# Shaping a minibinder against a MerR family regulator

The target is a MerR family DNA-binding transcriptional regulator from Alphaproteobacteria: MNLVPAADRPDRPAGEPKATFTITELADEFAVTPRAIRFYEDKGLLAPQRHGLHRIYGRRDRARLMLILRGKRLGFTLAEVGEMLDLYDLGDGQSEQMRYALRKGQERLAMLERQRRDLDDAIAELREMTGSLERALRQREAGPG

The starting design is a helical minibinder of 67 residues: MSEEERAAKAISERIGADEQTVYNMVIADMAGDDEGLQALLNELGYDFDAFEDIVDEVADEMDKEAQ

Computed backbone of the complex, before any changes:
Amino acid sequence: MNLVPAADRPDRPAGEPKATFTITELADEFAVTPRAIRFYEDKGLLAPQRHGLHRIYGRRDRARLMLILRGKRLGFTLAEVGEMLDLYDLGDGQSEQMRYALRKGQERLAMLERQRRDLDDAIAELREMTGSLERALRQREAGPG
Amino acid sequence: MSEEERAAKAISERIGADEQTVYNMVIADMAGDDEGLQALLNELGYDFDAFEDIVDEVADEMDKEAQ
């Protein structure tokens, strides 16, 4: 039995998007390990089909993986990411679900903006300190007066 | 030799386990029988993710051979 049917694994001519993916292909595309992808499956966030020895992911699962990794990078919890993925699965544009996602995004943005300000403050302080030390060293190395 | 048997042979050589036991693991894995697979892995003392990594590699190798 062919592990991945040829009809479900299209040739790669120019301009035609892939419809199905193996775990190795997704791992390579998104620079993650297969173990990470299986972890998301175990958490119910991805639902590949089994074809022989392969887990076969469709375009929907690829889009979900992209959103999972984006949410992780932005600091959302997996629970928050799961809720946002559910909003996209319903696909009906429910205003309350969209307002939930907007609220969570605004909360995270505010937290990131506070972190940026704290980092900017730390950088400014360190620049002043190192500048003062540099000037002091130059004075000690300057000749007598 | 069937796809399942070829896979079991290749996997058993990599993990150093009895081919019949590995064949049963392959069948469980292909059927999505995670409980049955985990029971076999527990008997063998082998890690689930380590096994799945090998399955993924073998699946890719068999795809290349079929081209």

The site includes the target's helical residues Ile23, Thr24, Pro34, Arg35 and Arg38, along with a stretch of strand and loop from Arg50 to Arg55. The binder meets it mainly through helix 4. All structures here are modeled, so every effect on binding is a prediction, not a measurement.

Each variant is compared with the parent sequence, meaning the best design up to that point. Mutations are always in the binder.

## The middle of helix 4

The first variant changes Asp53, which forms a salt bridge with the target's Arg38, to Tyr. Predicted affinity rises, and this becomes the parent sequence. The binder shifts, letting Tyr53 lie against the target's Thr24, Asp28 and Pro34 and hydrogen-bond to Asp28. The binder's Asp29 also picks up salt bridges with the target's Arg38 and Arg55, while some other contacts lapse. The gain may come from both the ring and the new placement.

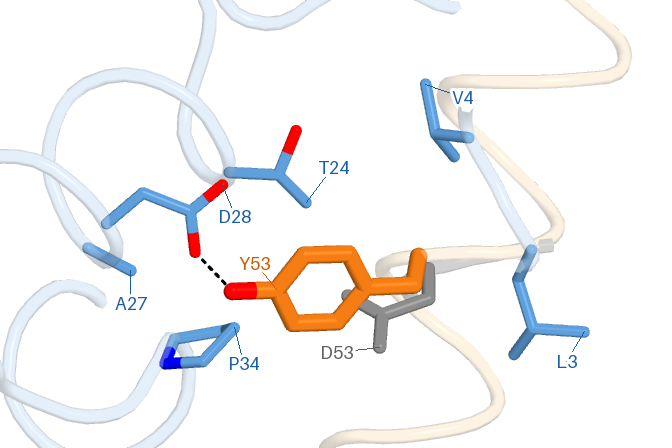
Asp53 to Tyr near the target's Thr24, Asp28 and Pro34, with the old side chain in gray, the new one in orange and target residues in blue. In every panel, a dashed line is a polar contact in that particular model; the text counts only contacts that most of the models share.

Next door, Glu52 touches the target's Pro34 and pairs with its Arg38. With Glu52 to Met, computed binding holds about steady, and the parent stays. Methionine keeps the proline contact without the salt bridge, suggesting that a negative charge matters little here.

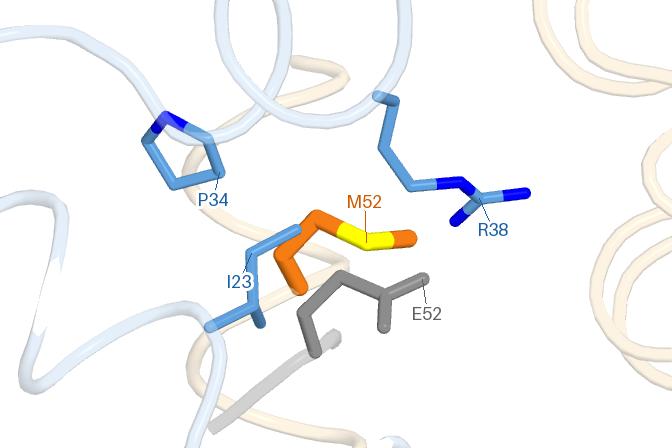
Glu52 to Met, with the target's Ile23, Pro34 and Arg38.

Tyr53 to Phe removes the hydroxyl from the ring that meets the target's Thr24, Asp28 and Pro34. Predicted affinity falls sharply, and Tyr53 is kept. The model finds no reliable placement for this binder, so there are no contacts to read. The hydrogen bond to Asp28 may be what makes a large ring worthwhile here.

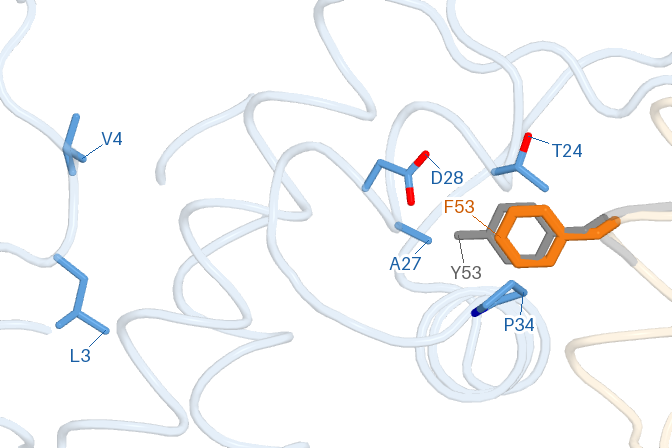
Tyr53 to Phe, with the target's Thr24, Asp28 and Pro34.

Another variant takes Glu52, still beside the target's Pro34 and Arg38, to Tyr. Computed binding goes up, and Tyr52 joins the parent sequence. The ring contacts both of those residues and reaches the target's Ile23 as well. A flat aromatic face probably covers this patch better than flexible glutamate or methionine. Elsewhere, the binder's Gln38 gains a hydrogen bond to the target's Arg35, and its Asp29 lets go of the target's Arg38.

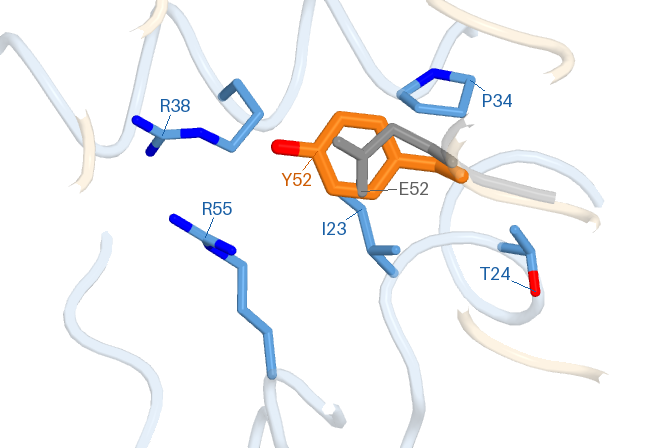
Glu52 to Tyr, with the target's Ile23, Pro34 and Arg38.

One turn along, Asp56 hydrogen-bonds to the target's Thr22, Thr24 and His54, and to the backbone of Thr24. Changing Asp56 to Gln makes predicted affinity fall, so the mutation is dropped. Glutamine still touches the threonines but hydrogen-bonds only to His54. A short, charged carboxylate seems better suited to this tight cluster of donors.

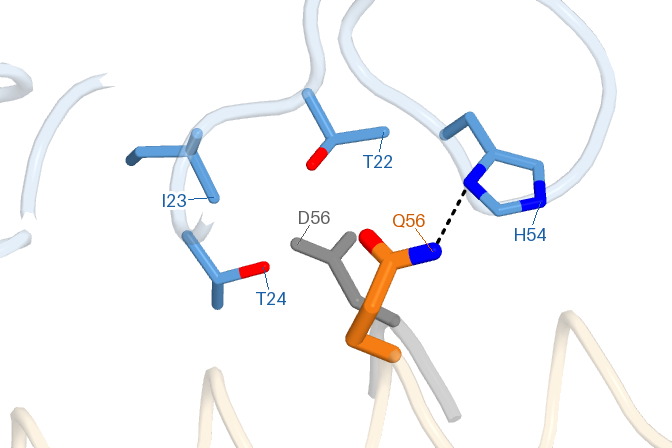
Asp56 to Gln, with the target's Thr22, Thr24 and His54.

## Helix 2 and the length of helix 4

The next variant combines Asp29 to Tyr, Phe48 to Glu and Tyr53 to Asp. In the parent, Asp29 pairs with the target's Arg50 and Arg55, Phe48 rests against its Arg35, and Tyr53 meets its Thr24, Asp28 and Pro34. Computed binding goes down steeply, and the set is not kept.

The binder moves again. Tyr29 lies along the target's Arg50 and Leu53, Glu48 finds no lasting partner, and Asp53 forms salt bridges with the target's Arg35 and Arg38. This variant alone cannot assign blame, but it suggests that offering acids to an arginine-rich site is not enough.

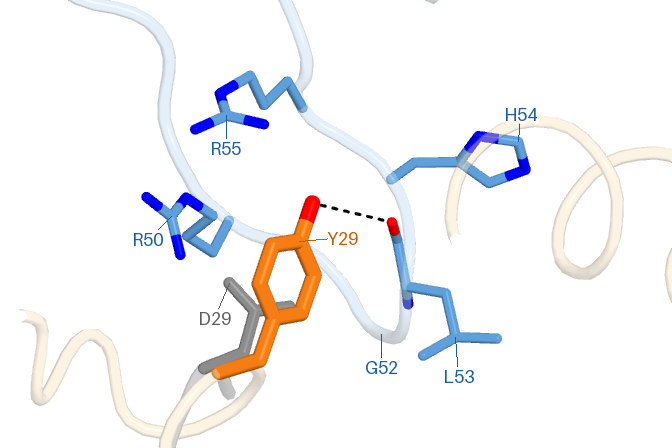
Asp29 to Tyr, with the target's Arg50, Leu53 and Arg55.

Tyr52 to Trp enlarges the ring that covers the target's Ile23, Pro34 and Arg38. The result is a large fall in predicted affinity, and Tyr52 stays. No dependable complex emerges, perhaps because the indole is too bulky for the space.

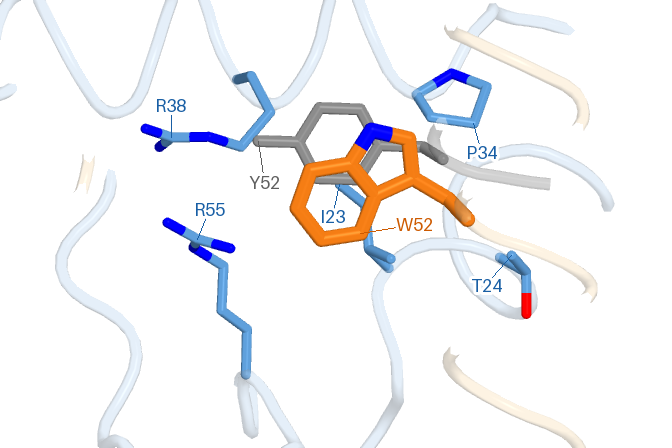
Tyr52 to Trp, with the target's Ile23, Pro34 and Arg38.

Tyr53 to Phe comes up again, now with Tyr52 beside it and with Tyr53 still hydrogen-bonded to the target's Asp28. Computed binding again goes far down, and the parent is unchanged. This time the contacts can be read: phenylalanine keeps the target's Thr24 and Pro34 but loses Asp28. A ring this long probably needs a polar tip to sit well next to the carboxylate.

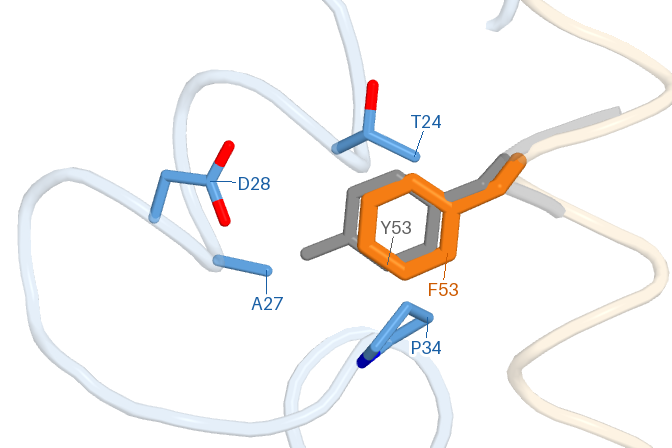
Tyr53 to Phe, with the target's Thr24, Asp28 and Pro34.

Asp56 to Met puts a nonpolar chain where the carboxylate bonds to the target's Thr22, Thr24 and His54. Predicted affinity falls a long way, so Asp56 remains. The model cannot place the binder with any certainty. Methionine is a poor hydrogen-bond acceptor, which may be why it fares even worse than glutamine.

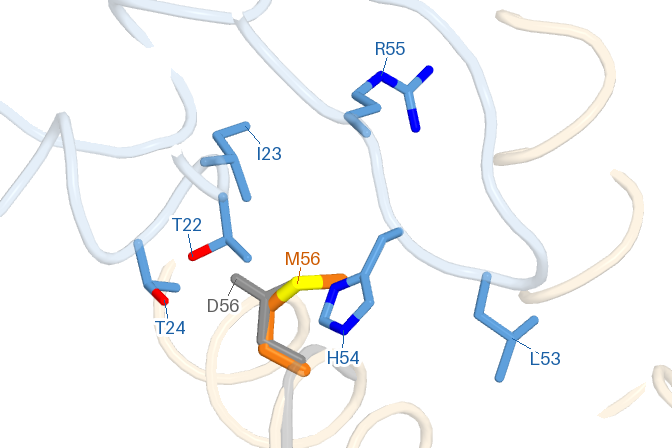
Asp56 to Met, with the target's Thr22, Thr24 and His54.

Near the start of helix 4, Phe48 leans on the target's Arg35. Phe48 to Tyr leaves computed binding essentially unchanged and is not adopted. The ring keeps the same contact, and the binder's Tyr52 gains a hydrogen bond to the target's Arg38 without evident benefit. Either ring can offer arginine a flat face, and the hydroxyl appears to add little.

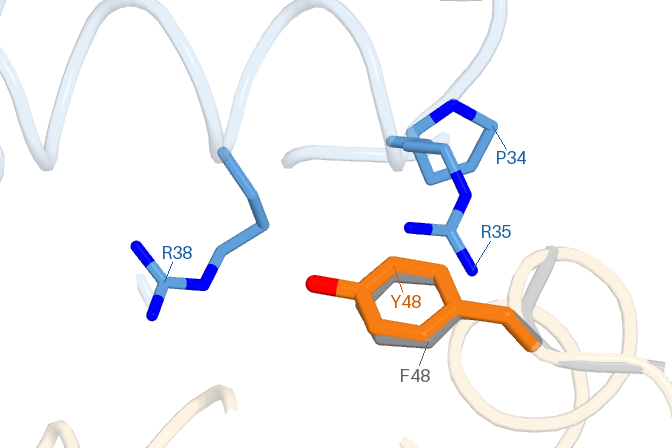
Phe48 to Tyr, with the target's Pro34, Arg35 and Arg38.

On helix 2, Met30 only grazes the target's Arg50 and Leu53. With Met30 to Leu, predicted affinity falls, and the parent keeps methionine. Leucine brushes the target's Arg50 and Gly52 just as lightly, so the contacts do not explain the loss.

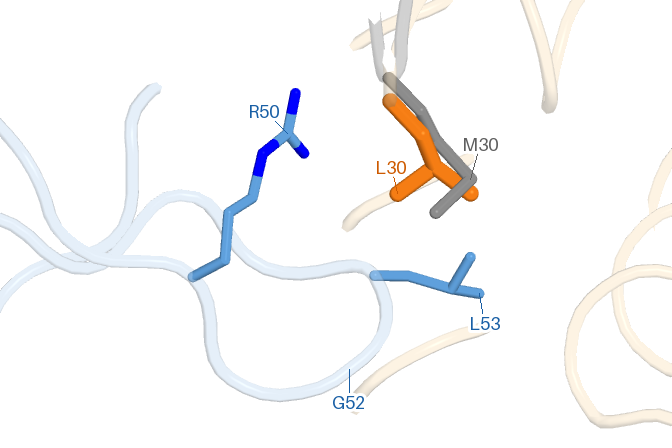
Met30 to Leu, with the target's Arg50, Gly52 and Leu53.

Asp49 sits against the target's Thr33 and Pro34 and hydrogen-bonds to the backbone of its Arg35. Trimming Asp49 to Ala sends computed binding far down, and the variant is set aside. It has no trustworthy modeled position on the target. Aspartate likely caps the exposed backbone NH groups at the start of that target helix, which alanine cannot do.

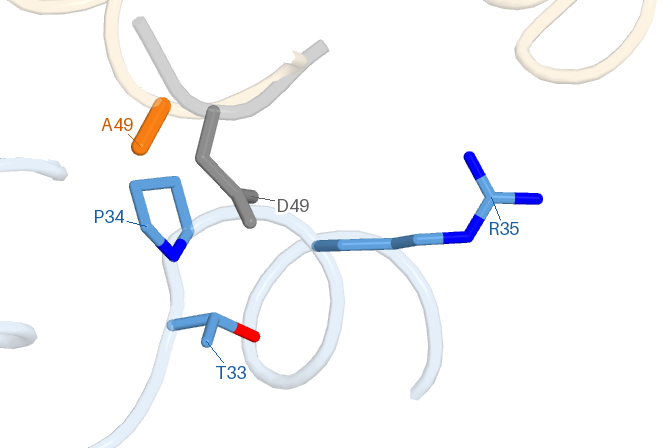
Asp49 to Ala, with the target's Thr33, Pro34 and Arg35.

Tyr53 to Arg brings a positive charge to the position that touches the target's Thr24, Asp28 and Pro34. Predicted affinity falls heavily, leaving Tyr53 in place. Arginine does form a salt bridge with Asp28 and keeps Thr24, but it loses Pro34. A long, flexible cation may be a poor fit so close to the target's own arginines.

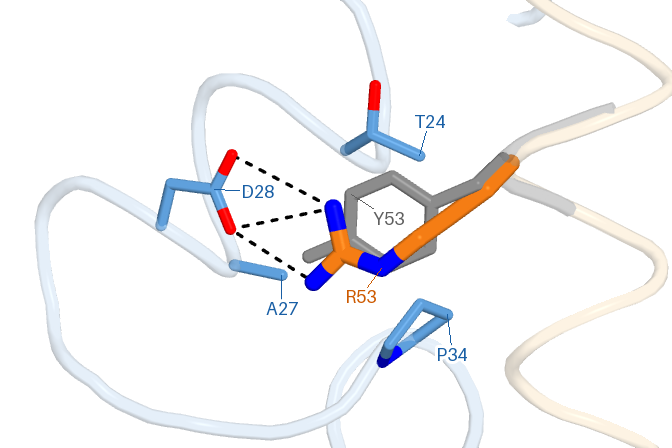
Tyr53 to Arg, with the target's Thr24, Asp28 and Pro34.

Asp29 to Tyr now appears alone, replacing the residue that pairs with the target's Arg50 and Arg55 and also makes a backbone hydrogen bond with Arg55. Computed binding goes up, and the variant becomes the parent sequence. Tyr29 rests against the target's Leu53 and hydrogen-bonds to its backbone. The binder's Met30 gains contacts with the target's Arg50 and Leu53, and its Tyr52 bonds to the target's Arg38.

Covering the leucine seems worth more than the salt bridges given up. The earlier triple mutant, made from the same parent, therefore probably suffered from Glu48, Asp53 or the combination.

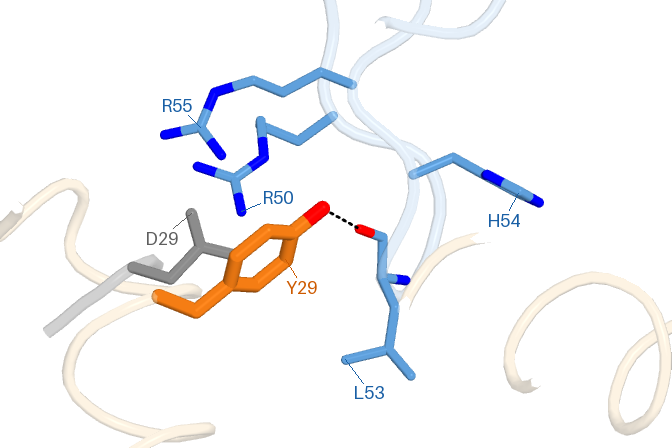
Asp29 to Tyr, with the target's Arg50, Leu53 and Arg55.

## Around the target's Arg35 and Arg38

Phe48 to Gln exchanges the ring against the target's Arg35 for a polar amide. Predicted affinity falls sharply, and Phe48 is retained. The binder no longer settles into a convincing position. Since tyrosine is tolerated here, the aromatic face is probably what matters.

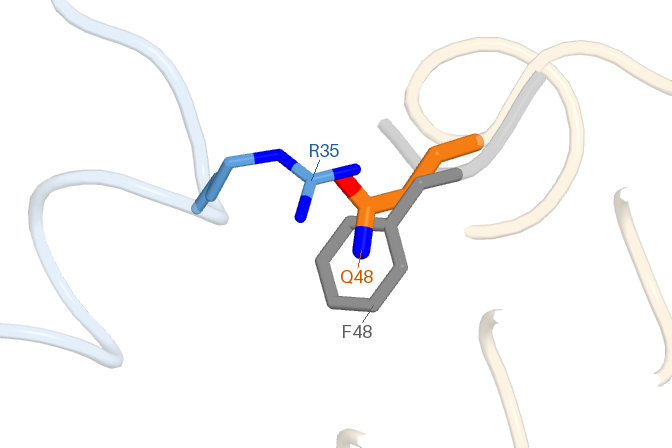
Phe48 to Gln, with the target's Arg35.

Tyr52 now covers the target's Ile23, Pro34 and Arg38 and hydrogen-bonds to that arginine. After Tyr52 to His, computed binding goes down by a wide margin, so the parent stands. Histidine keeps only the contact with Arg38, and the binder's Asp56 loses hold of the target's His54. The smaller, more polar ring apparently cannot span the patch. Taken with the tryptophan result, this points to a narrow preference in ring size.

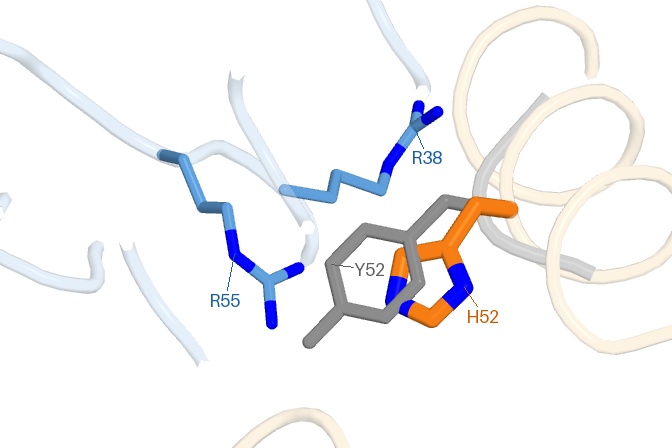
Tyr52 to His, with the target's Arg38 and Arg55.

## Helix 1, a loop and helix 4

Another variant carries Glu3 to Tyr, Tyr46 to Phe and Tyr53 to Val. Beforehand, Glu3 on helix 1 touches the target's Gly52, Tyr46 sits in a loop with no consistent target contact, and Tyr53 meets the target's Thr24, Asp28 and Pro34. Predicted affinity rises, and all three mutations are carried forward.

Tyr3 contacts the target's Gly52 and Leu53 and hydrogen-bonds to the Leu53 backbone. Phe46 stays clear of the target, and Val53 touches only its Thr24. The binder's Val58 also reaches the target's Leu53, while Asp63 bonds to the target's His54 as Asp56 releases it.

Extra coverage of Leu53 is a plausible source of the gain, but none of these mutations is tested alone. The bond to the target's Asp28 is evidently dispensable in this setting, perhaps because valine stops short of the carboxylate.

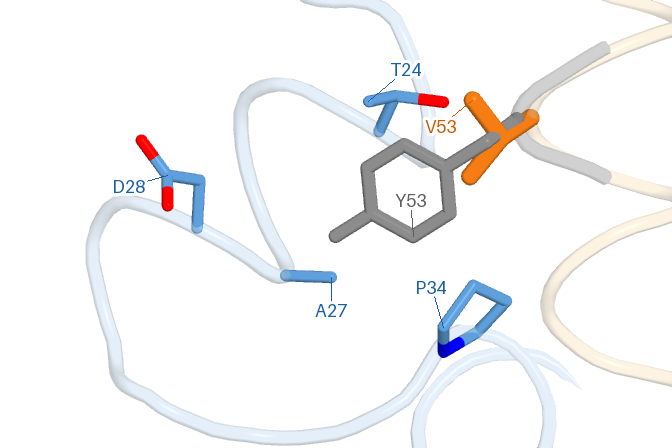
Tyr53 to Val, with the target's Thr24, Asp28 and Pro34.

## What this target wants from a binder

That last variant is the best design overall, with predicted affinity far above the start and a confidently modeled interface. Its net mutations are Glu3 to Tyr, Asp29 to Tyr, Tyr46 to Phe, Glu52 to Tyr and Asp53 to Val.

The final sequence is: MSYEERAAKAISERIGADEQTVYNMVIAYMAGDDEGLQALLNELGFDFDAFYVIVDEVADEMDKEAQ

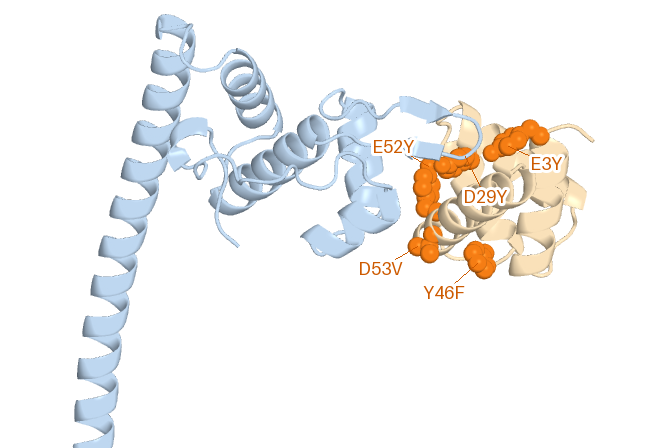
The final complex, with the target in pale blue, the binder in pale orange and the side chains that differ from the start as orange spheres.

The predictions favor short acids where the target offers backbone and hydroxyl donors: binder Asp49 at the Arg35 backbone, and binder Asp56 at Thr22 and Thr24. They also favor aromatic faces, with Phe or Tyr at binder position 48 against the target's Arg35, and Tyr at position 52 across its Ile23, Pro34 and Arg38.

Around the target's Leu53, the models prefer tyrosine that both covers the side chain and bonds to the backbone. The evidence is direct for binder position 29 and only suggestive for position 3. Position 53 accepts Tyr, or Val in the company of Tyr3 and Phe46, and position 30 does better with Met than Leu.

The predictions argue against removing or lengthening the anchoring aspartates, losing the ring at 48, using Trp or His at 52, and placing Phe or Arg at 53. They also caution against chasing salt bridges: despite all its arginines, this site is predicted to reward close fit and well-placed hydrogen bonds more than charge pairing alone.